Target, the lipid A 3-O-deacylase PagL of Jannaschia helgolandensis: MLRISSRPGRLSGFRPLAIAVSAILALSNAAPAQELAFSLGVRETDGNRDAELYVRRMEDERALGLSLVYGAAITDAGAVWAGVGLAGRIETSSGWFVGGSFMPGAYSRGDGPDLGHTLQFRTDVEAGIQLGSSSQISIGLDHTSNGGLGDSNPGSNSIFLRYSVGLR

Starting design, a 64-residue minibinder: MSLQKKIAIKMLEEYYKENPSDVVKEMIEALKNNDDKKMKKLYKKALKGGENPFFFFFLYFFLF

Folding the sequences together gives this model.
Amino acid sequence: MLRISSRPGRLSGFRPLAIAVSAILALSNAAPAQELAFSLGVRETDGNRDAELYVRRMEDERALGLSLVYGAAITDAGAVWAGVGLAGRIETSSGWFVGGSFMPGAYSRGDGPDLGHTLQFRTDVEAGIQLGSSSQISIGLDHTSNGGLGDSNPGSNSIFLRYSVGLR
Amino acid sequence: MSLQKKIAIKMLEEYYKENPSDVVKEMIEALKNNDDKKMKKLYKKALKGGENPFFFFFLYFFLF
């Protein structure tokens, strides 16, 4: 659900523009809105640090302010993770936002750390600003954990910078 | 105190403003005291007591 400060207001001198914007938004809602995000960060496990690149695609909001997301990450140690989950975002009228996601996924260590189980749950939070009508920049943190499914659960954490762009 | 725990405390404080309960108040104190065992017990209590399951599920996996 797009929280629009642009409820239809008065339809007088600016009405052709407001009608045109409303029509464009309605046509945009005829197809799923999608967003692609690129994150670059540092992942730490037990004091060891790896650079990480993460790409995420977010679909239209499904329900309760939550959207389906798919993502994949790779570190400079060759560790990879891929997963699917849900994300939500709260925006202010000032143009800043906070967001979060929870994503089950699969992990392959490469030359990276043993995380105790192939199944890894990636949970992130972020805060950022709108750069225009369809792009954002944010900083965030994630915690990646096997949820106790393995005999060990060392967990890992990242701090990242994210650039997001709407595909429509 | 870790940054994740600081963020989690803030999230619980905001949740408490809309959903006051003794369980949430105890969770905030358990995090401040780094009492992970009590925190995990309180998660089970919160979910049985009908708290918002999505929030507490997210919070659990953000911390553990």
């Amino acid at each position: 659900m797009l929280r629009i400060s642009s409820r239809p207001g008065r339809l007088s001198g600016f009405r052709p523009l407001a009608i045109a914007v409303s029509a464009i938004l309605a046509l945009s809602n005829a197809a799923p809105a999608q967003e692609l995000a690129f994150s670059l960060g540092v992942r730490e496990t037990d004091g060891n640090r790896d650079a990480e690149l993460y790409v995420r695609r977010m679909e239209d909001e499904r329900a309760l302010g939550l959207s389906l997301v798919y993502g994949a990450a790779i570190t400079d140690a060759g560790a990879v993770w891929a997963g699917v989950g849900l994300a939500g975002r709260i925006e202010t009228s000032s143009g800043w936002f906070v967001g979060g996601s929870f994503m089950p996924g699969a992990y392959s260590r490469g030359d990276g750390p043993d995380l105790g189980h192939t199944l890894q749950f990636r949970t992130d939070v972020e805060a950022g600003i709108q750069l225009g009508s369809s792009s954002q920049i944010s900083i965030g943190l994630d915690h990646t954990s096997n949820g106790g499914l393995g005999d060990s659960n060392p967990g890992s954490n990242s701090i990242f910078l994210r650039y997001s762009v709407g595909l429509r | 105190m870790s940054l994740q725990k600081k963020i989690a405390i803030k999230m619980l404080e905001e949740y408490y403003k809309e959903n006051p309960s003794d369980v949430v108040k105890e969770m905030i104190e358990a995090l401040k005291n780094n009492d992970d065992k009590k925190m995990k017990k309180l998660y089970k209590k919160a979910l049985k007591g009908g708290e918002n399951p999505f929030f507490f599920f997210f919070l659990y996996f953000f911390l553990f």

The site lies mostly on the target's β-strands, taking in Leu66, Leu86 to Gly88, Gly100 to Phe102, Thr123, Val125, Leu141 to His143, Ser145 and Asn157, along with Asn153 in a loop. Below, positions up to 64 belong to the binder and all higher numbers to the target. Nothing here is tested at the bench: structures and effects on binding alike are computed. Each variant is made from, and compared with, the best design so far, called the reference. That is initially the starting design, which has no reliable placement on the target.

With p.Phe58Ile, computed binding goes down. The change puts a smaller, β-branched side chain into the binder's phenylalanine-rich helix 4. Neither design is placed with confidence, so there are no contacts to explain the drop.

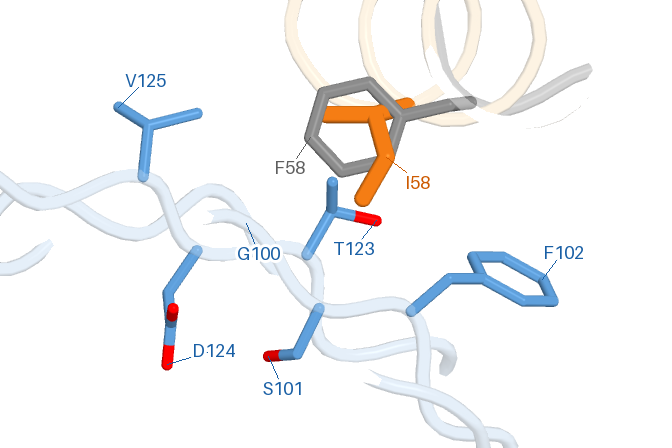
The p.Phe58Ile change near target Gly100, Ser101, Thr123 and Val125, with the old side chain gray, the new one orange and the target blue. In every panel, a dashed line is a polar contact in that particular model; the text goes by what most predictions agree on, which may be fewer bonds.

The p.Phe61Gly variant is predicted to bind more weakly. It removes a whole side chain farther along the same helix, and the binder still has no dependable pose. The starting design remains the reference.

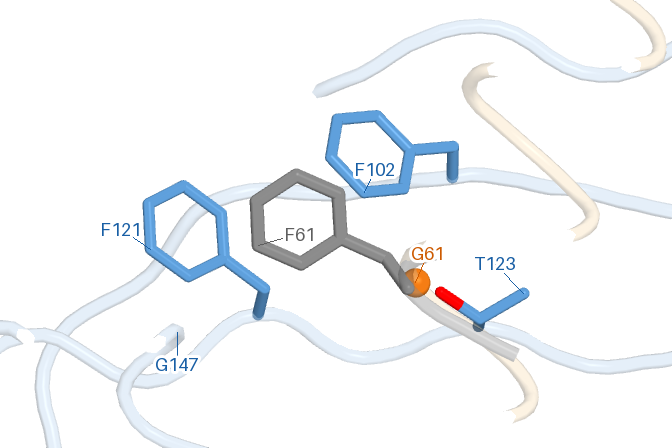
The p.Phe61Gly change beside target Phe102, Phe121 and Thr123.

For p.Phe57Ile, computed binding goes up, and the variant becomes the reference. The binder now has a defined position, with Ile57 of helix 4 against the target's Phe102 and both helices 1 and 4 on the strands. A compact aliphatic group may fit beside that ring more easily than another ring does, though there is no trustworthy earlier pose to compare.

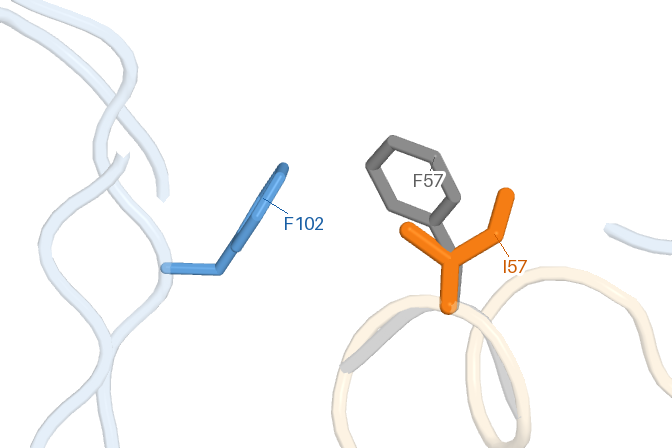
The p.Phe57Ile change at target Phe102, with the old binder laid onto the new pose.

Next, p.Lys48Glu + p.Phe61Gly sends computed binding sharply down. Lys48, in helix 3, has no lasting contact with the target, whereas Phe61 lies against Phe102, Phe121 and Gly147. The variant cannot be placed reliably. Losing the ring may be costly here, but its effect cannot be separated from that of the charge reversal.

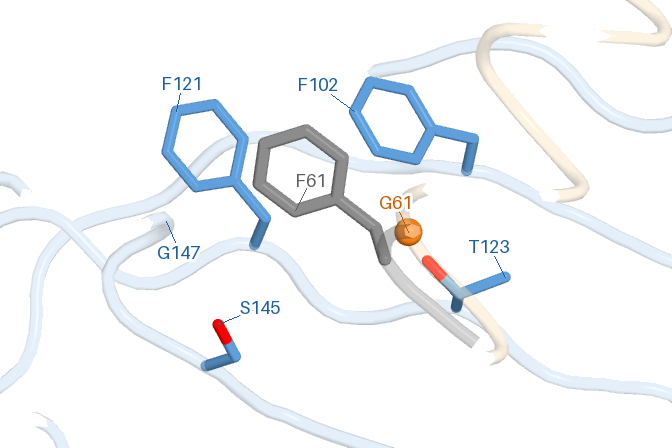
The p.Phe61Gly change with target Phe102, Phe121 and Gly147.

The pair p.Leu3Ile + p.Phe58Ile is predicted to bind much more weakly. In the reference, Leu3 of helix 1 meets the target's Leu141, and Phe58 spreads across Gly100, Ser101, Thr123 and Val125. Both changes keep a hydrophobic side chain but move the branching next to the backbone, and the pose becomes uncertain. Either could be responsible.

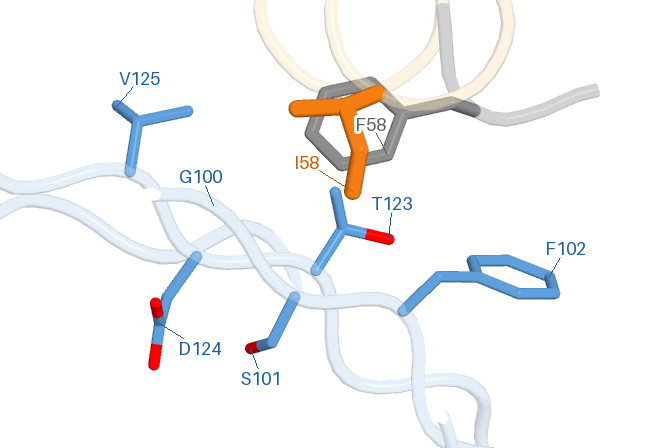
The p.Phe58Ile change over target Gly100, Ser101, Thr123 and Val125.

Made alone on this reference, p.Phe58Ile lowers computed binding steeply, so it needs no help from position 3 to unsettle the pose. The small residues around the target's Gly100 leave room for a broad ring, and in this background isoleucine perhaps covers too little of that surface.

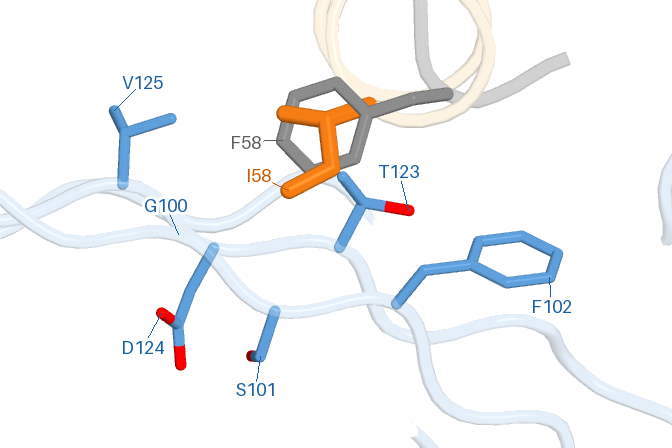
The single change p.Phe58Ile, with target Gly100 to Phe102 and Thr123 to Val125.

With p.Phe61Met + p.Phe64Trp, predicted binding is far weaker and no clear pose survives. Flexible methionine replaces the ring beside the target's Phe102 and Phe121. Phe64, in the binder's terminal loop, makes backbone hydrogen bonds to His143, Ser145 and Asn153 in the reference. Tryptophan keeps those backbone atoms, though its bulk could displace them. The loss cannot be assigned to either change.

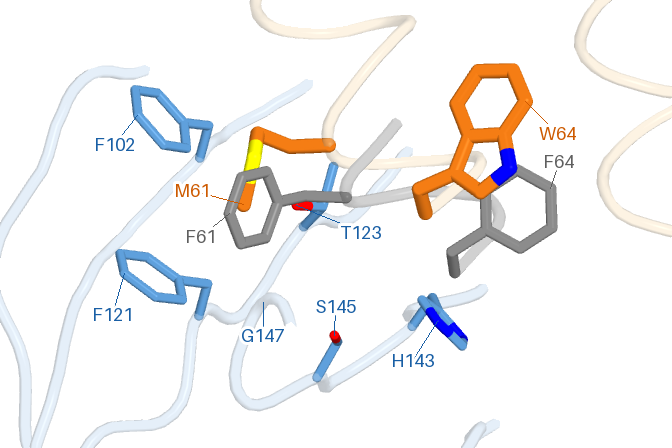
The p.Phe61Met + p.Phe64Trp changes with target Phe102, Phe121, His143 and Ser145.

Computed binding goes down with p.Gln4Thr. Gln4, in helix 1, hydrogen-bonds to the target's Asn157, and the variant has no secure placement. Threonine is also polar, but is probably too short to reach the same partner.

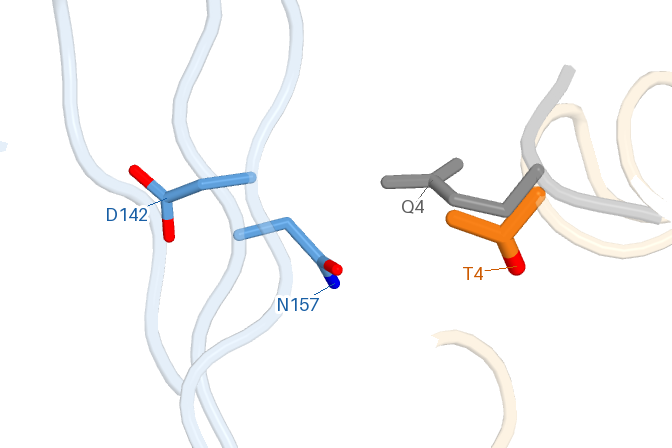
The p.Gln4Thr change near target Asp142 and Asn157.

The variant p.Gln4Ala + p.Phe58Met is predicted to bind much more weakly, and its position is unresolved. Alanine has no side-chain group to bond with the target's Asn157, while methionine trades the flat ring over Gly100 and Ser101 for a mobile chain. Both are plausible costs, and the reference still carries only p.Phe57Ile.

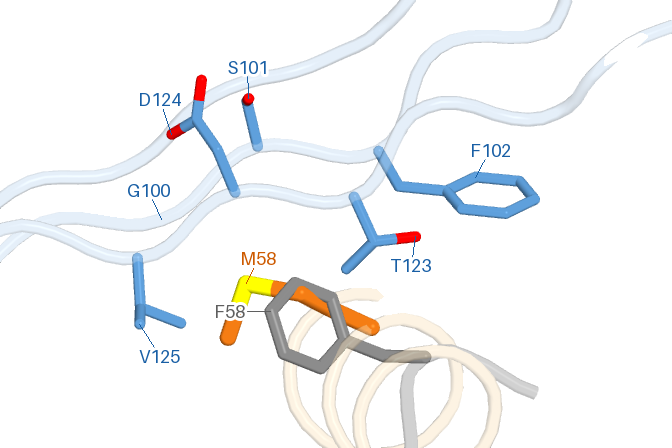
The p.Phe58Met change facing target Gly100, Ser101, Thr123 and Val125.

With p.Tyr43Ile + p.Phe58Ile, the binder is predicted to bind more tightly, and both changes enter the reference. Position 43, in helix 3, has no steady contact with the target before or after. Ile58 keeps Gly100, Ser101 and Thr123 but gives up Val125, and the pose shifts. The binder's Met11 now reaches Val125, and its Phe54 gains Leu66 and Ala87. Meanwhile Phe61 leaves Gly147, Phe62 leaves Thr123, and Phe64 loses its backbone bond to His143.

Since p.Phe58Ile alone does badly on the same reference, Ile43 makes the difference, perhaps by altering how the binder's helices sit together. Whether it would help without Ile58 is untested.

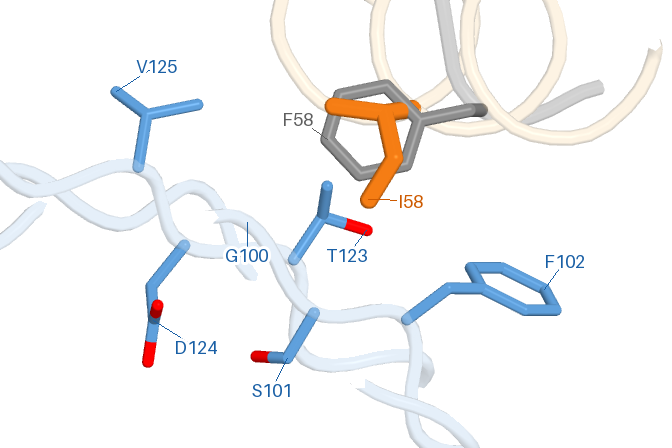
The p.Phe58Ile change with target Gly100, Ser101, Thr123 and Val125.

For p.Phe62Ile, computed binding falls. Phe62, in helix 4, lies against the target's Val125 and Leu141. Isoleucine keeps Leu141 but exchanges Val125 for Thr123, and the binder's Phe54 picks up Gly100. The pose holds, so the likely cost is that a shorter side chain bridges the hydrophobic pair less well. Phe62 stays.

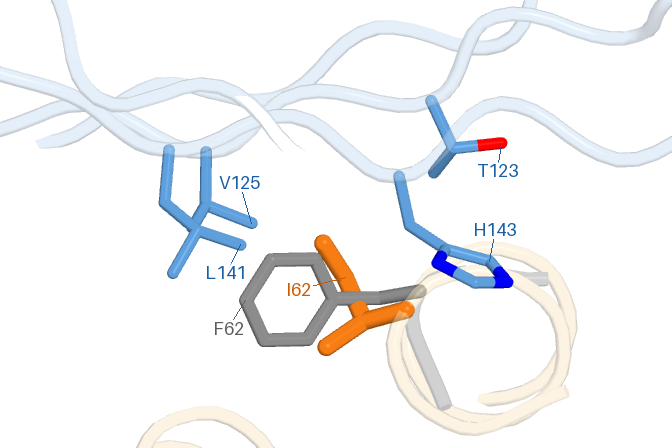
The p.Phe62Ile change among target Thr123, Val125 and Leu141.

The isomer swap p.Ile57Leu gives a large drop in computed binding. The contact of Ile57 with the target's Phe102 gives way to an uncertain pose. Leucine is just as large and about as hydrophobic, so shape seems to matter: β-branched isoleucine does better here than either leucine or the original phenylalanine.

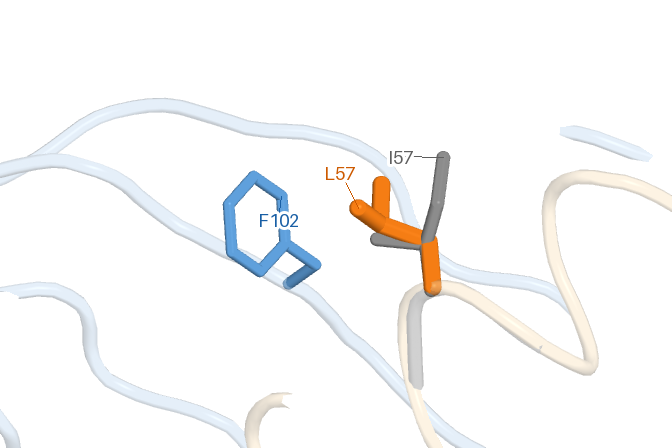
The p.Ile57Leu change next to target Phe102.

With p.Phe61Leu, the design is predicted to bind far more weakly. Phe61 now rests against the target's Phe102, Phe121 and Thr123, and the leucine variant has no dependable placement. Leucine may take up much of the same space without matching the ring's fit to its aromatic neighbours.

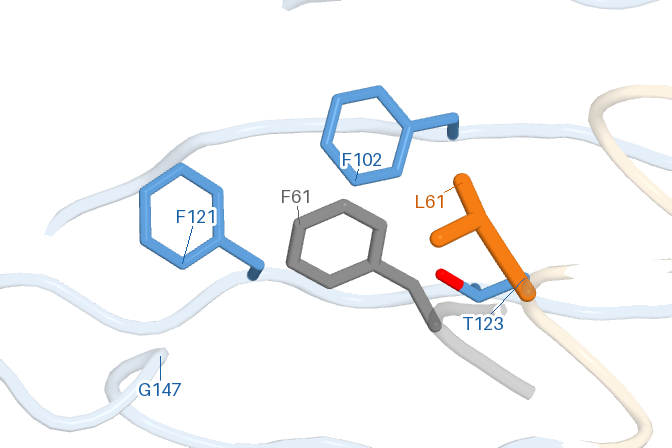
The p.Phe61Leu change with target Phe102, Phe121 and Thr123.

Computed binding goes down heavily for p.Phe54Leu. Phe54, early in helix 4, covers the target's Leu66, Leu86 and Ala87, and without it the pose is in doubt. That nonpolar patch probably suits a broad, flat ring better than a smaller branched chain.

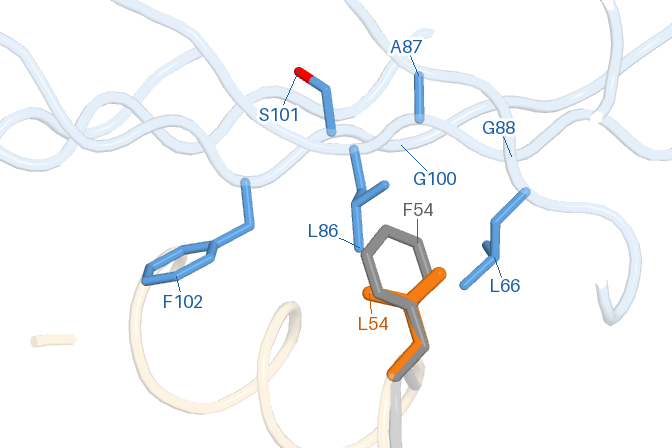
The p.Phe54Leu change near target Leu66, Leu86 and Ala87, with the variant laid onto the earlier design's pose.

At the binder's C-terminus, p.Phe64His makes predicted binding much weaker. Phe64 bonds to the target's Ser145 through its backbone, which histidine shares, yet the variant cannot be placed with confidence. That contact does not explain the result.

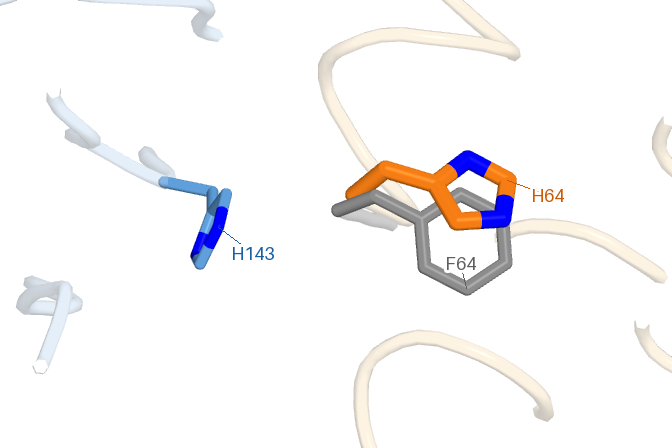
The p.Phe64His change beside target His143.

The p.Met11Glu variant is predicted to bind a great deal more weakly. Met11 of helix 1 touches the target's Val125, and with glutamate no reliable pose remains. A carboxylate against valine would give up water without gaining a polar partner, which probably accounts for the loss.

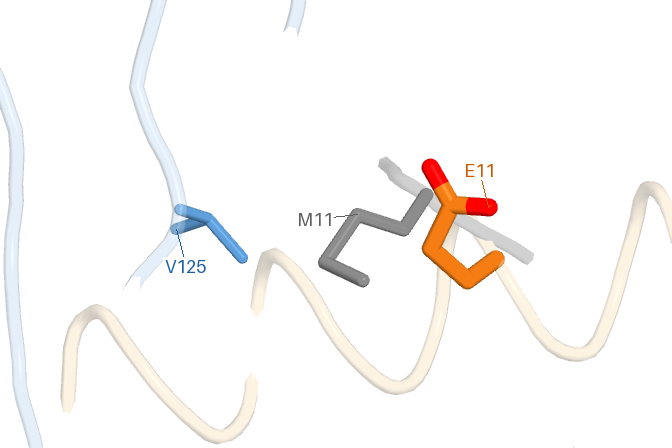
The p.Met11Glu change opposite target Val125.

For p.Phe54Met, computed binding is far lower. The ring over the target's Leu66, Leu86 and Ala87 is gone, and so is any clear pose. Methionine is nonpolar and adaptable but fares as leucine does, suggesting that this position needs the area and rigidity of a ring.

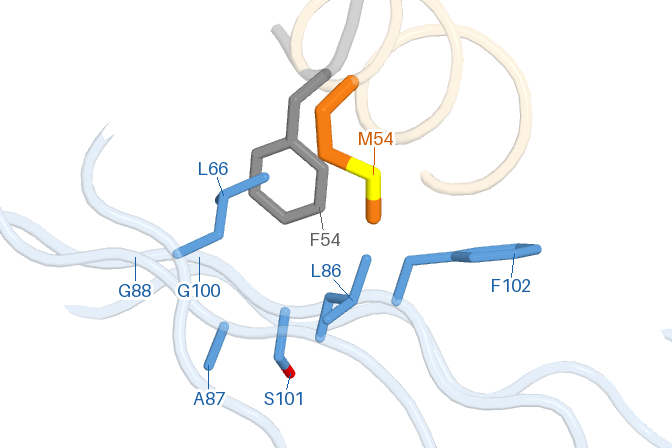
The p.Phe54Met change with target Leu66, Leu86 and Ala87.

With p.Phe61Val, computed binding drops sharply and the placement is uncertain. Valine is probably too short to reproduce the ring's contacts with the target's Phe102, Phe121 and Thr123, and its β-branch is awkward in a helix. Phe61 remains in the reference.

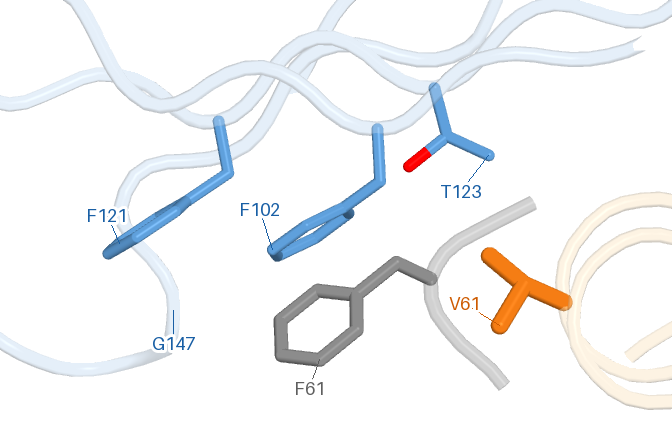
The p.Phe61Val change facing target Phe102, Phe121 and Thr123.

On this reference, p.Phe61Gly is predicted to bind much more tightly, and it is carried forward. In place of the ring's contacts with the target's Phe102, Phe121 and Thr123, glycine only grazes Phe102, Thr123 and His143, while the binder's Phe54 gains Gly100. Having no side chain may let helix 4 settle closer to the strands, which leucine and valine would still obstruct. The benefit appears to depend on context, since glycine loses in the starting design and alongside p.Lys48Glu, both of which lack Ile43 and Ile58.

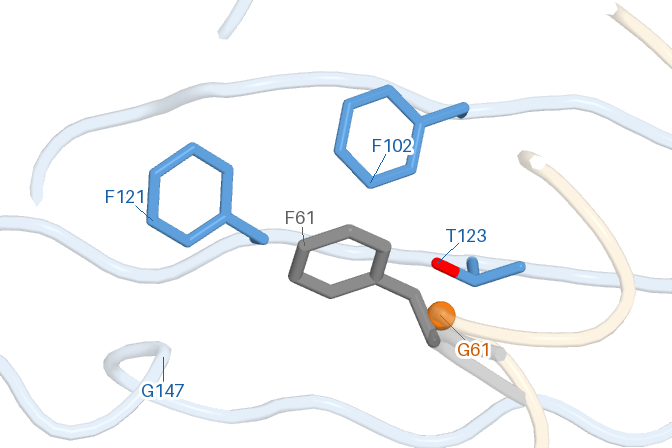
The p.Phe61Gly change with target Phe102, Phe121, Thr123 and Gly147.

The best design overall is therefore p.Tyr43Ile + p.Phe57Ile + p.Phe58Ile + p.Phe61Gly, with a confidently modelled interface and computed binding far above that of the start.

Final sequence: MSLQKKIAIKMLEEYYKENPSDVVKEMIEALKNNDDKKMKKLIKKALKGGENPFFFIILYGFLF

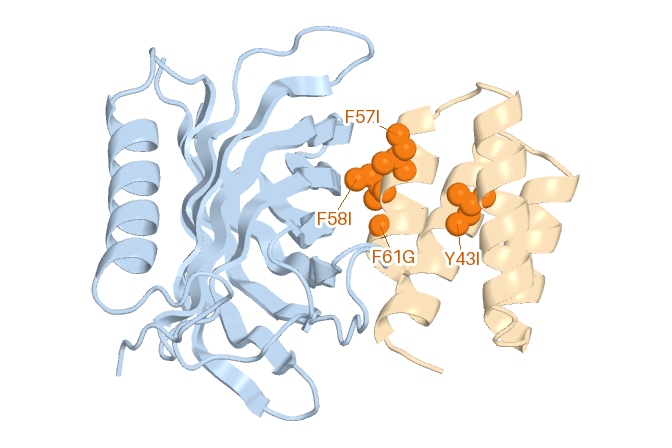
The final complex, with the target pale blue, the binder pale orange and the side chains that differ from the start as orange spheres.

The predictions favor a largely hydrophobic face, shaped closely to the target's strands. On the binder's helix 4, that means phenylalanine at 54 over Leu66, Leu86, Ala87 and Gly100, isoleucine at 57 against Phe102, and phenylalanine at 62 across Val125 and Leu141. Isoleucine at 58, over Gly100 to Phe102 and Thr123, is favored only together with Ile43, and glycine at 61 only with those changes in place. Helix 1 supplies nonpolar Leu3 and Ile7 at the target's Leu141, nonpolar Met11 at Val125, and the long polar Gln4 for a hydrogen bond to Asn157. Phe64 adds a backbone bond to Ser145.

The predictions disfavor a negative charge at binder position 11, a short side chain at 4, leucine at 57, histidine at 64, aliphatic replacements for the rings at 54 and 62, and mid-sized side chains at 61. Similar hydrophobic residues are seldom interchangeable on this surface, and a change that loses in one background can be worth trying again once the pose has moved.